Scientist: A lone tryptophan marks one end of this largely helical site on a bacterial transcriptional activator domain-containing protein.

The target is: MGLVRGTPFDGRTLPWADPVTQDILSRITDTAHTLARWHTDGPAPDLDAARHTIQQALDIEESSEVLYRDLLHIEWAAGNQAAIRKTIARLQQMARTYEITLDSLTEDTISLVLSGRPTPTVSITTT

The starting minibinder, 63 residues long, is: SDNDDSSERRRELRKQIKEALKPLFENFKSFRRNEDENSEARRIKYNELAEKLDELLAALRSL

How do they meet?

Colleague: All structures and binding effects here are computed, with no experimental measurements. The binder's first helix lays Phe25 and Phe28 against target Ile28 and Ile60, and Ile17 against that tryptophan, Trp38. From its second helix, Tyr46 hydrogen-bonds to target Asp23, and Asp54 pairs with target Arg27.

Scientist: What does the first step, K29R/L57R, do?

Colleague: Predicted binding is improved, making this the incumbent, the design that further mutations build on. In the second helix, Leu57 touches target Thr34, whereas Arg57 reaches target Thr31 and forms a salt bridge with Asp30. Binder position 29 meets target Ile60 either way. The charge pair plausibly helps, though neither mutation is isolated.

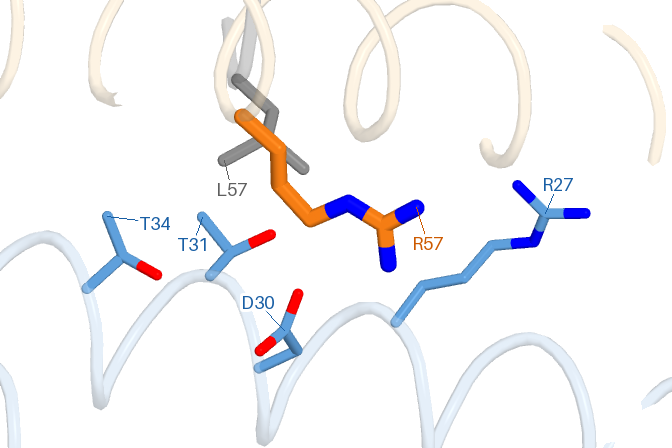
L57R is shown with the old side chain gray, the new one orange, and target Arg27, Asp30, Thr31 and Thr34 blue. Dashes in these pictures mark polar contacts in a single prediction; the discussion ignores those that don't recur across predictions.

Scientist: And N47R/L60W?

Colleague: Predicted binding is much weaker. Binder Asn47 has no stable contact, while Leu60 rests against target Thr34 and Leu35. The variant cannot be placed reliably, so the cause is unclear.

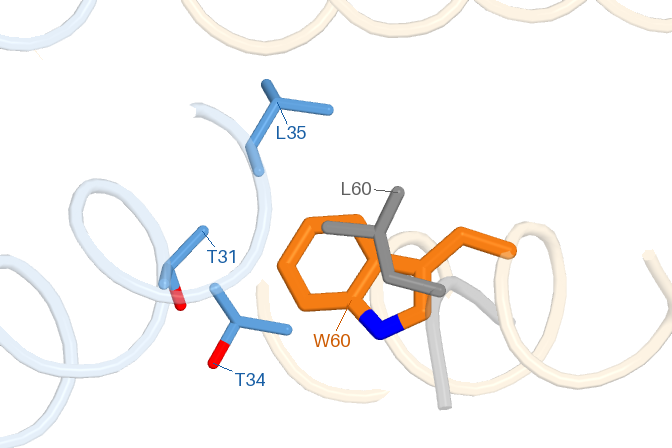
L60W appears with target Thr31, Thr34 and Leu35.

Scientist: What about L21F/A50I/K52R?

Colleague: It is far less likely to bind, by the model. In the incumbent, Leu21 meets target Leu35, Ala50 meets target Arg27, and Lys52 has no regular partner. All three side chains grow, but without a trustworthy pose none can be blamed.

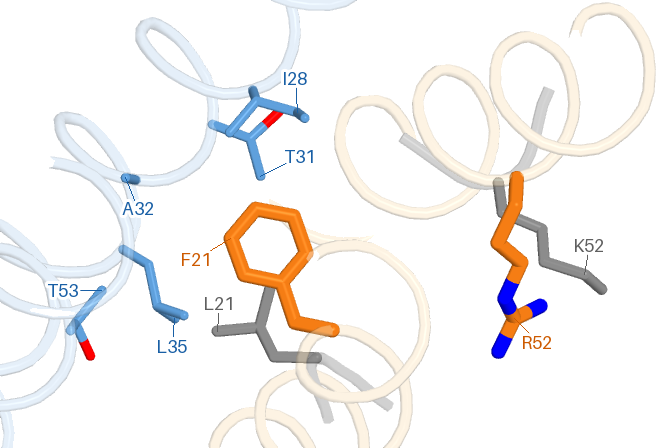
L21F/K52R is drawn with target Ile28, Thr31, Ala32, Leu35 and Thr53.

Scientist: How does S6F/S39F fare?

Colleague: It is computed to be highly unfavorable, with no dependable pose. Binder Ser6 only grazes target Pro43, and Ser39 makes no lasting contact, so lost contacts hardly explain it.

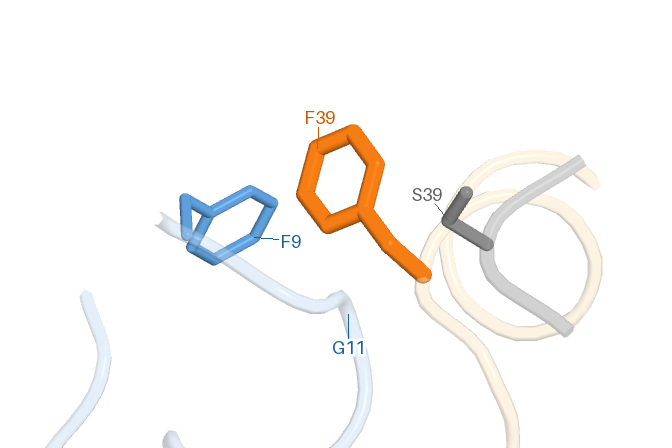
S39F is shown with target Phe9 and Gly11.

Scientist: And S7A/Y46M?

Colleague: Predicted binding is greatly reduced. Binder position 7 stays peripheral. Met46 keeps tyrosine's contacts with target Val20 and Ile24 but, lacking a hydroxyl, loses the hydrogen bond to Asp23. Binder Arg10 also loses its bond to target Trp38's backbone, while Arg29 gains one to target Gln56. The losses may dominate in this setting.

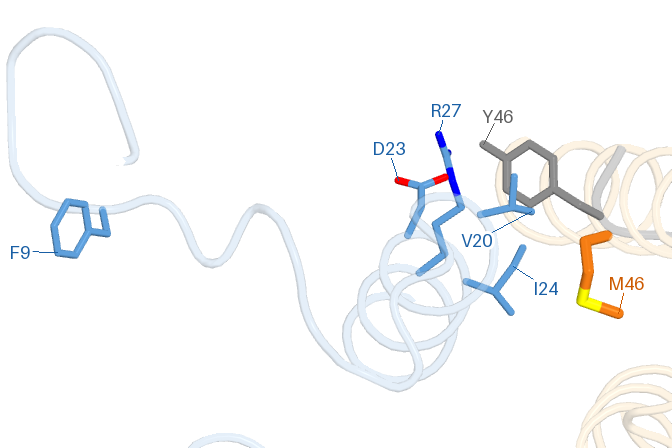
Y46M appears with target Val20, Asp23, Ile24 and Arg27.

Scientist: What comes of E35Y/D54M/L56S?

Colleague: This is expected to be a much weaker binder, and its placement is uncertain. Methionine cannot reproduce Asp54's salt bridge to target Arg27, and serine offers target Thr31 less nonpolar surface than Leu56. Either could matter, as could replacing Glu35, a binder loop residue that skims target Pro15.

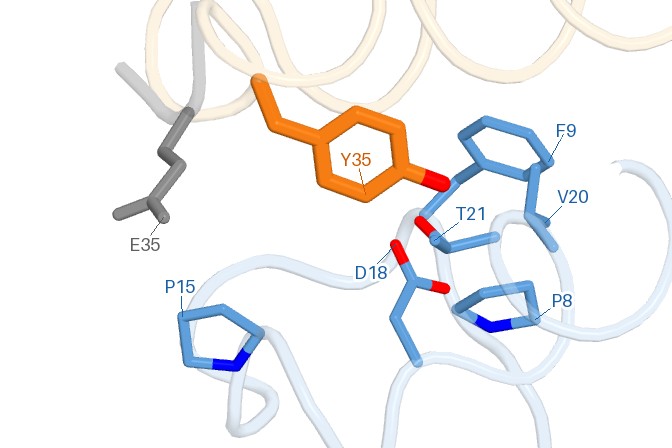
E35Y is laid onto the earlier pose, with target Pro15, Asp18, Val20 and Thr21.

Scientist: And the step L13F/F28Y?

Colleague: Predicted binding is far weaker, with no reliable pose. Binder Leu13 touches target Trp38, while Phe28 nestles among target Thr21, Ile24, Leu25, Ile28 and Ile60. Burying a hydroxyl in that mostly nonpolar patch may be costly, though L13F could contribute.

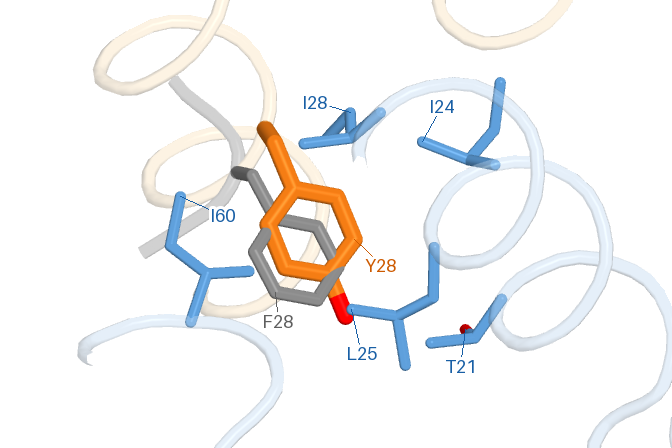
F28Y is drawn with target Thr21, Ile24, Leu25, Ile28 and Ile60.

Scientist: What about I17Y/F25L/N47R?

Colleague: Predicted binding is stronger, and all three mutations enter the incumbent. In the first helix, the larger Tyr17 keeps isoleucine's contacts with target Leu35 and Trp38 and adds Thr31 and Thr34. Leu25 covers target Ile28, Gln56 and Ile60, as phenylalanine does, and binder position 47 stays unengaged. The pose shifts, bringing binder Lys18, Leu21 and Leu24 against target Leu35, Thr31 and Arg27, respectively. Broader packing may outweigh the hydrogen bonds that binder Arg10 and Arg14 lose.

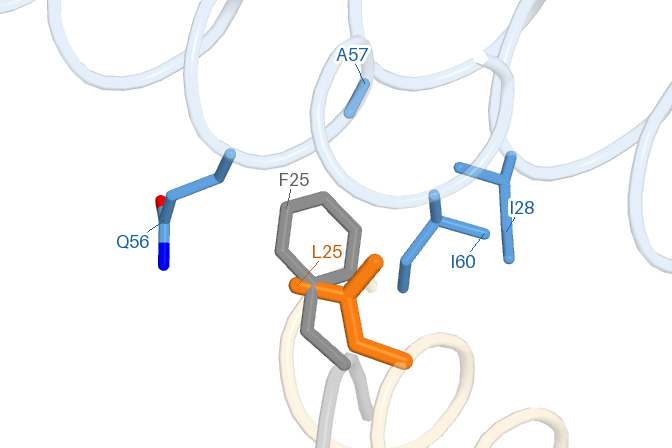
F25L appears with target Ile28, Gln56, Ala57 and Ile60.

Scientist: How does Y17M/K18R/L60N compare?

Colleague: It is computed to be strongly unfavorable. Binder Tyr17 and Leu60 both lean on target Trp38, and Lys18 lies against target Leu35 and His39. Removing a ring and making position 60 polar might weaken that cluster, but no credible pose confirms it.

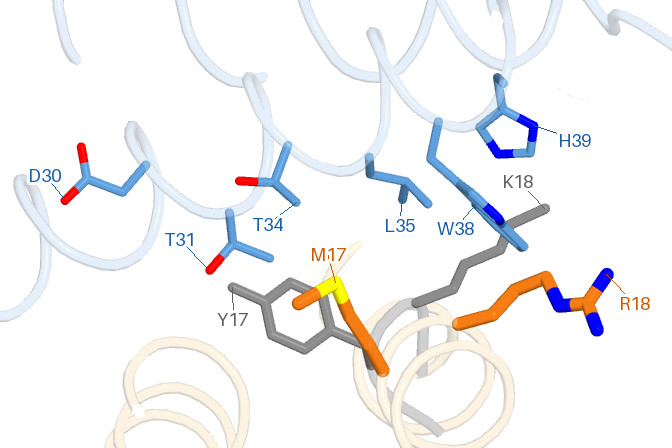
Y17M/K18R is shown with target Thr31, Thr34, Leu35, Trp38 and His39.

Scientist: And R14M/A50E?

Colleague: Predicted binding is sharply reduced, and the pose is unresolved. Binder Arg14 lies on target Trp38 and pairs with Asp41, a salt bridge methionine cannot make. Glutamate might seem to suit Ala50's target neighbor, Arg27, but it also adds negative charge a turn from the binder's own Asp54.

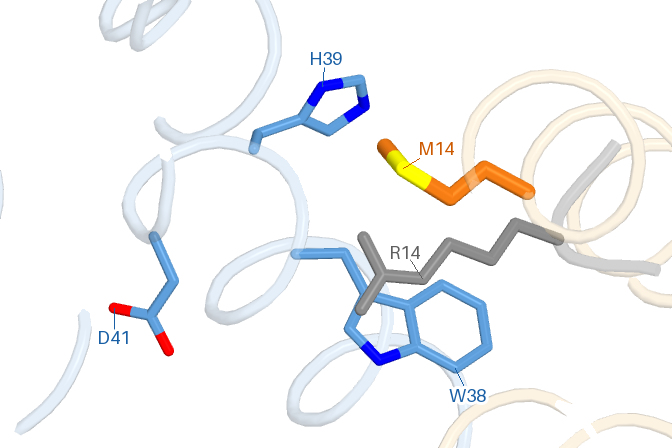
R14M appears with target Trp38, His39 and Asp41.

Scientist: What does R10K/L21F/A50I do?

Colleague: Predicted binding is essentially unchanged, so the incumbent stays. Phe21 keeps leucine's contacts with target Thr31 and Leu35 and adds Ala32, Thr53 and Gln56. Ile50, like alanine, touches target Arg27, but binder Leu53 loses that contact, and position 10 remains free. Gains and losses may cancel.

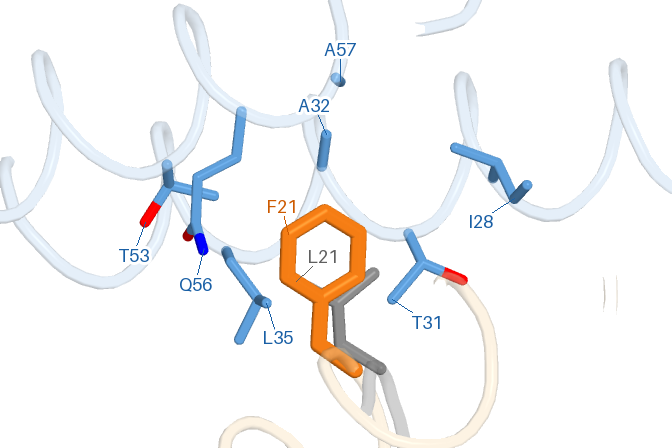
L21F is drawn with target Thr31, Ala32, Leu35, Thr53 and Gln56.

Scientist: And L24I/F28D/Y46H?

Colleague: By the model, it is much less likely to bind. No convincing pose emerges, but aspartate would put a charge in binder Phe28's hydrophobic seat. The other mutations could disturb Leu24's packing against target Arg27 and Ile28, and Tyr46's hydrogen bonding to target Asp23.

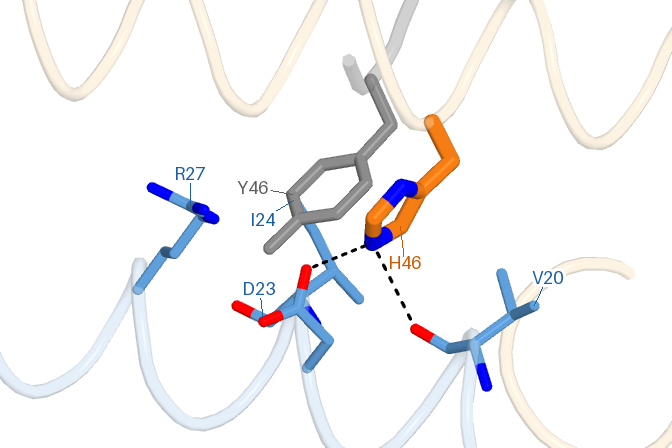
Y46H appears with target Val20, Asp23, Ile24 and Arg27.

Scientist: What about D5R/S30A?

Colleague: It is computed to be roughly neutral and is not kept. Neither of these first-helix positions steadily engages the target, before or after.

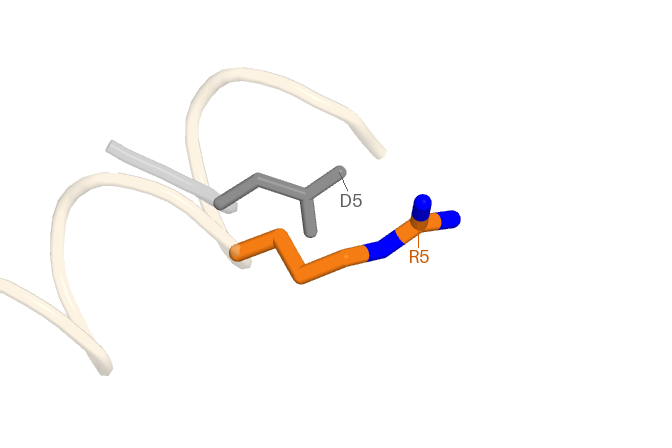
D5R is shown with no target residue close enough to draw.

Scientist: How does L21F/L56I fare?

Colleague: It is expected to be a stronger binder and becomes the incumbent. Phe21 again reaches beyond target Thr31 and Leu35 to Ala32, Thr53 and Gln56, and binder Phe31 picks up target Val20. Binder position 56 has no stable contact with either side chain. The ring plausibly fills space that leucine leaves open, but its other appearances suggest that any benefit depends on context.

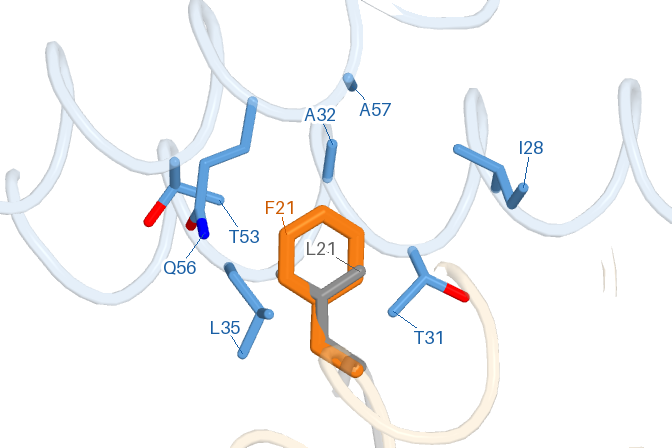
L21F appears with target Ile28, Thr31, Ala32, Leu35, Thr53 and Gln56.

Scientist: And E26S/L63Q?

Colleague: Predicted binding is about the same, and the incumbent holds. Binder position 26 stays unengaged, while the terminal Gln63 now brushes target Trp38. In a shifted pose, binder Arg10 and Leu13 also reach Trp38, perhaps offsetting the loss of Arg14's bridge to target Asp41 and Tyr17's contacts with target Thr31 and Thr34.

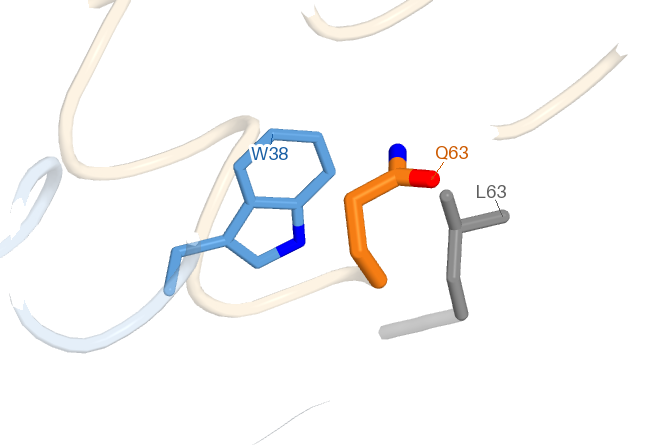
L63Q is shown with target Trp38, the old binder laid onto the new pose.

Scientist: What comes of A20Q/L60W?

Colleague: Predicted binding is much weaker. Binder position 20 remains off the interface, but Trp60 extends past leucine's target partner, Trp38, to Thr34 and Asp41. The pose moves, and although binder Leu53 and Arg57 gain contacts, Arg14 loses its salt bridge and Tyr17 leaves target Thr31 and Thr34. The bulky ring may compete with them here, though the previous step tolerates the same losses.

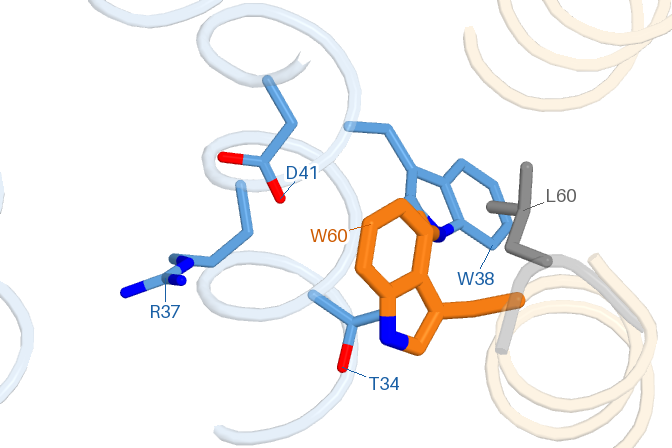
L60W is shown with target Thr34, Arg37, Trp38 and Asp41, the old binder laid onto the new pose.

Scientist: And A20Q/R43I/Y46M?

Colleague: That is computed to be very unfavorable. Gln20 again finds no partner, Ile43 gives up arginine's salt bridge to target Asp18, and Met46 forfeits hydrogen bonds to target Asp23 and Arg27. The binder shifts, gaining packing through Leu49 and Leu53 but suffering the same Arg14 and Tyr17 losses. Shedding several polar links together may be too costly.

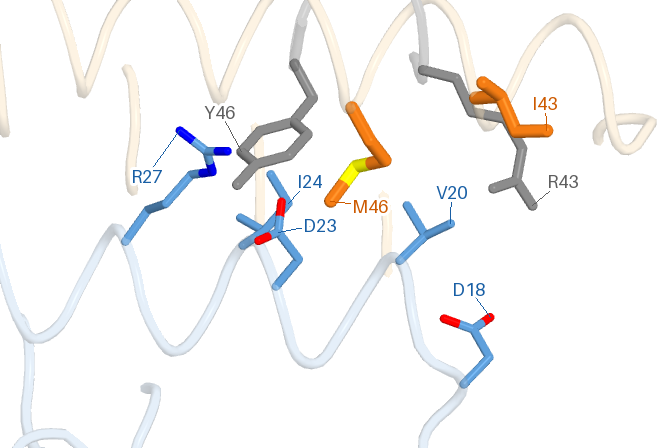
R43I/Y46M appears with target Asp18, Val20, Asp23, Ile24 and Arg27.

Scientist: What about S39G/L60W?

Colleague: Predicted binding is practically unchanged, so neither mutation is kept. Binder position 39 stays free, and Trp60 touches only target Trp38, as leucine does. Binder Arg14 trades its salt bridge for a hydrogen bond to Trp38's backbone. Tryptophan therefore seems tolerable here in some combinations.

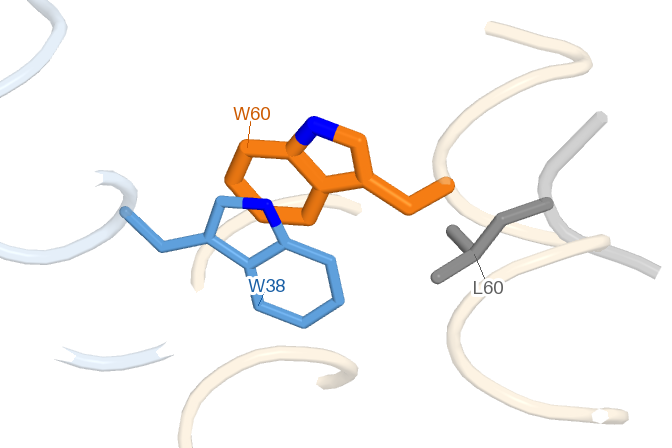
L60W is drawn with target Trp38.

Scientist: And D36G/Y46M/A50I?

Colleague: It is about as likely to bind, by the model, and the incumbent stays. Binder loop position 36 remains unengaged. Met46 loses tyrosine's hydrogen bonds and retains only target Ile24, while Ile50 adds Ile24 to its contact with target Arg27. That extra nonpolar packing may compensate.

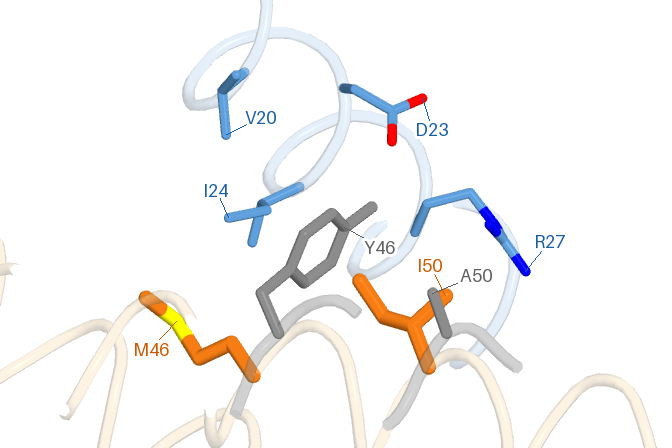
Y46M/A50I appears with target Val20, Asp23, Ile24 and Arg27.

Scientist: Which design is best overall?

Colleague: The one carrying I17Y/L21F/F25L/K29R/N47R/L56I/L57R. Its predicted binding is far stronger than the starting design's, with a confidently modelled interface.

Its sequence is: SDNDDSSERRRELRKQYKEAFKPLLENFRSFRRNEDENSEARRIKYRELAEKLDEIRAALRSL

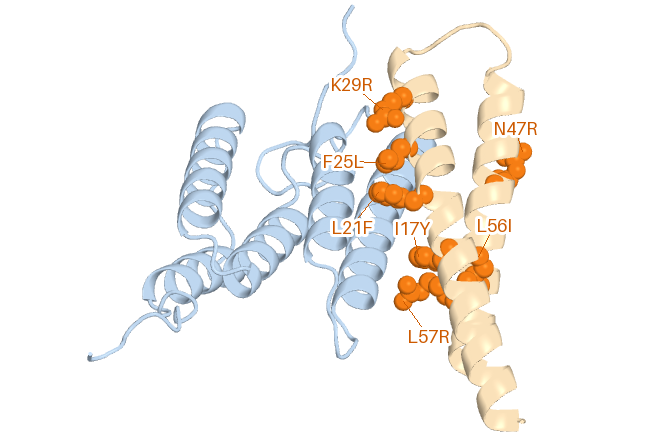
The final complex shows the target pale blue and the binder pale orange, with side chains that differ from the start as orange spheres.

Scientist: So what does this target want from a binder?

Colleague: The predictions favor a hydrophobic face on the binder's first helix: Phe28 among target Ile24, Ile28 and Ile60, leucines at 24 and 25, Phe21 reaching target Ala32 and Thr53, and Tyr17 spanning target Thr31 to Trp38. Leucine suffices at binder position 60. Around that core they favor complementary polar groups, with binder Arg14, Arg43 and Asp54 facing target Asp41, Asp18 and Arg27, respectively, and Tyr46 hydrogen-bonding to target Asp23.

They lean against polar or charged groups at binder position 28, removing those salt-bridging side chains, and replacing Tyr46 without compensating packing nearby. Because every step combines mutations, each of these preferences remains an inference.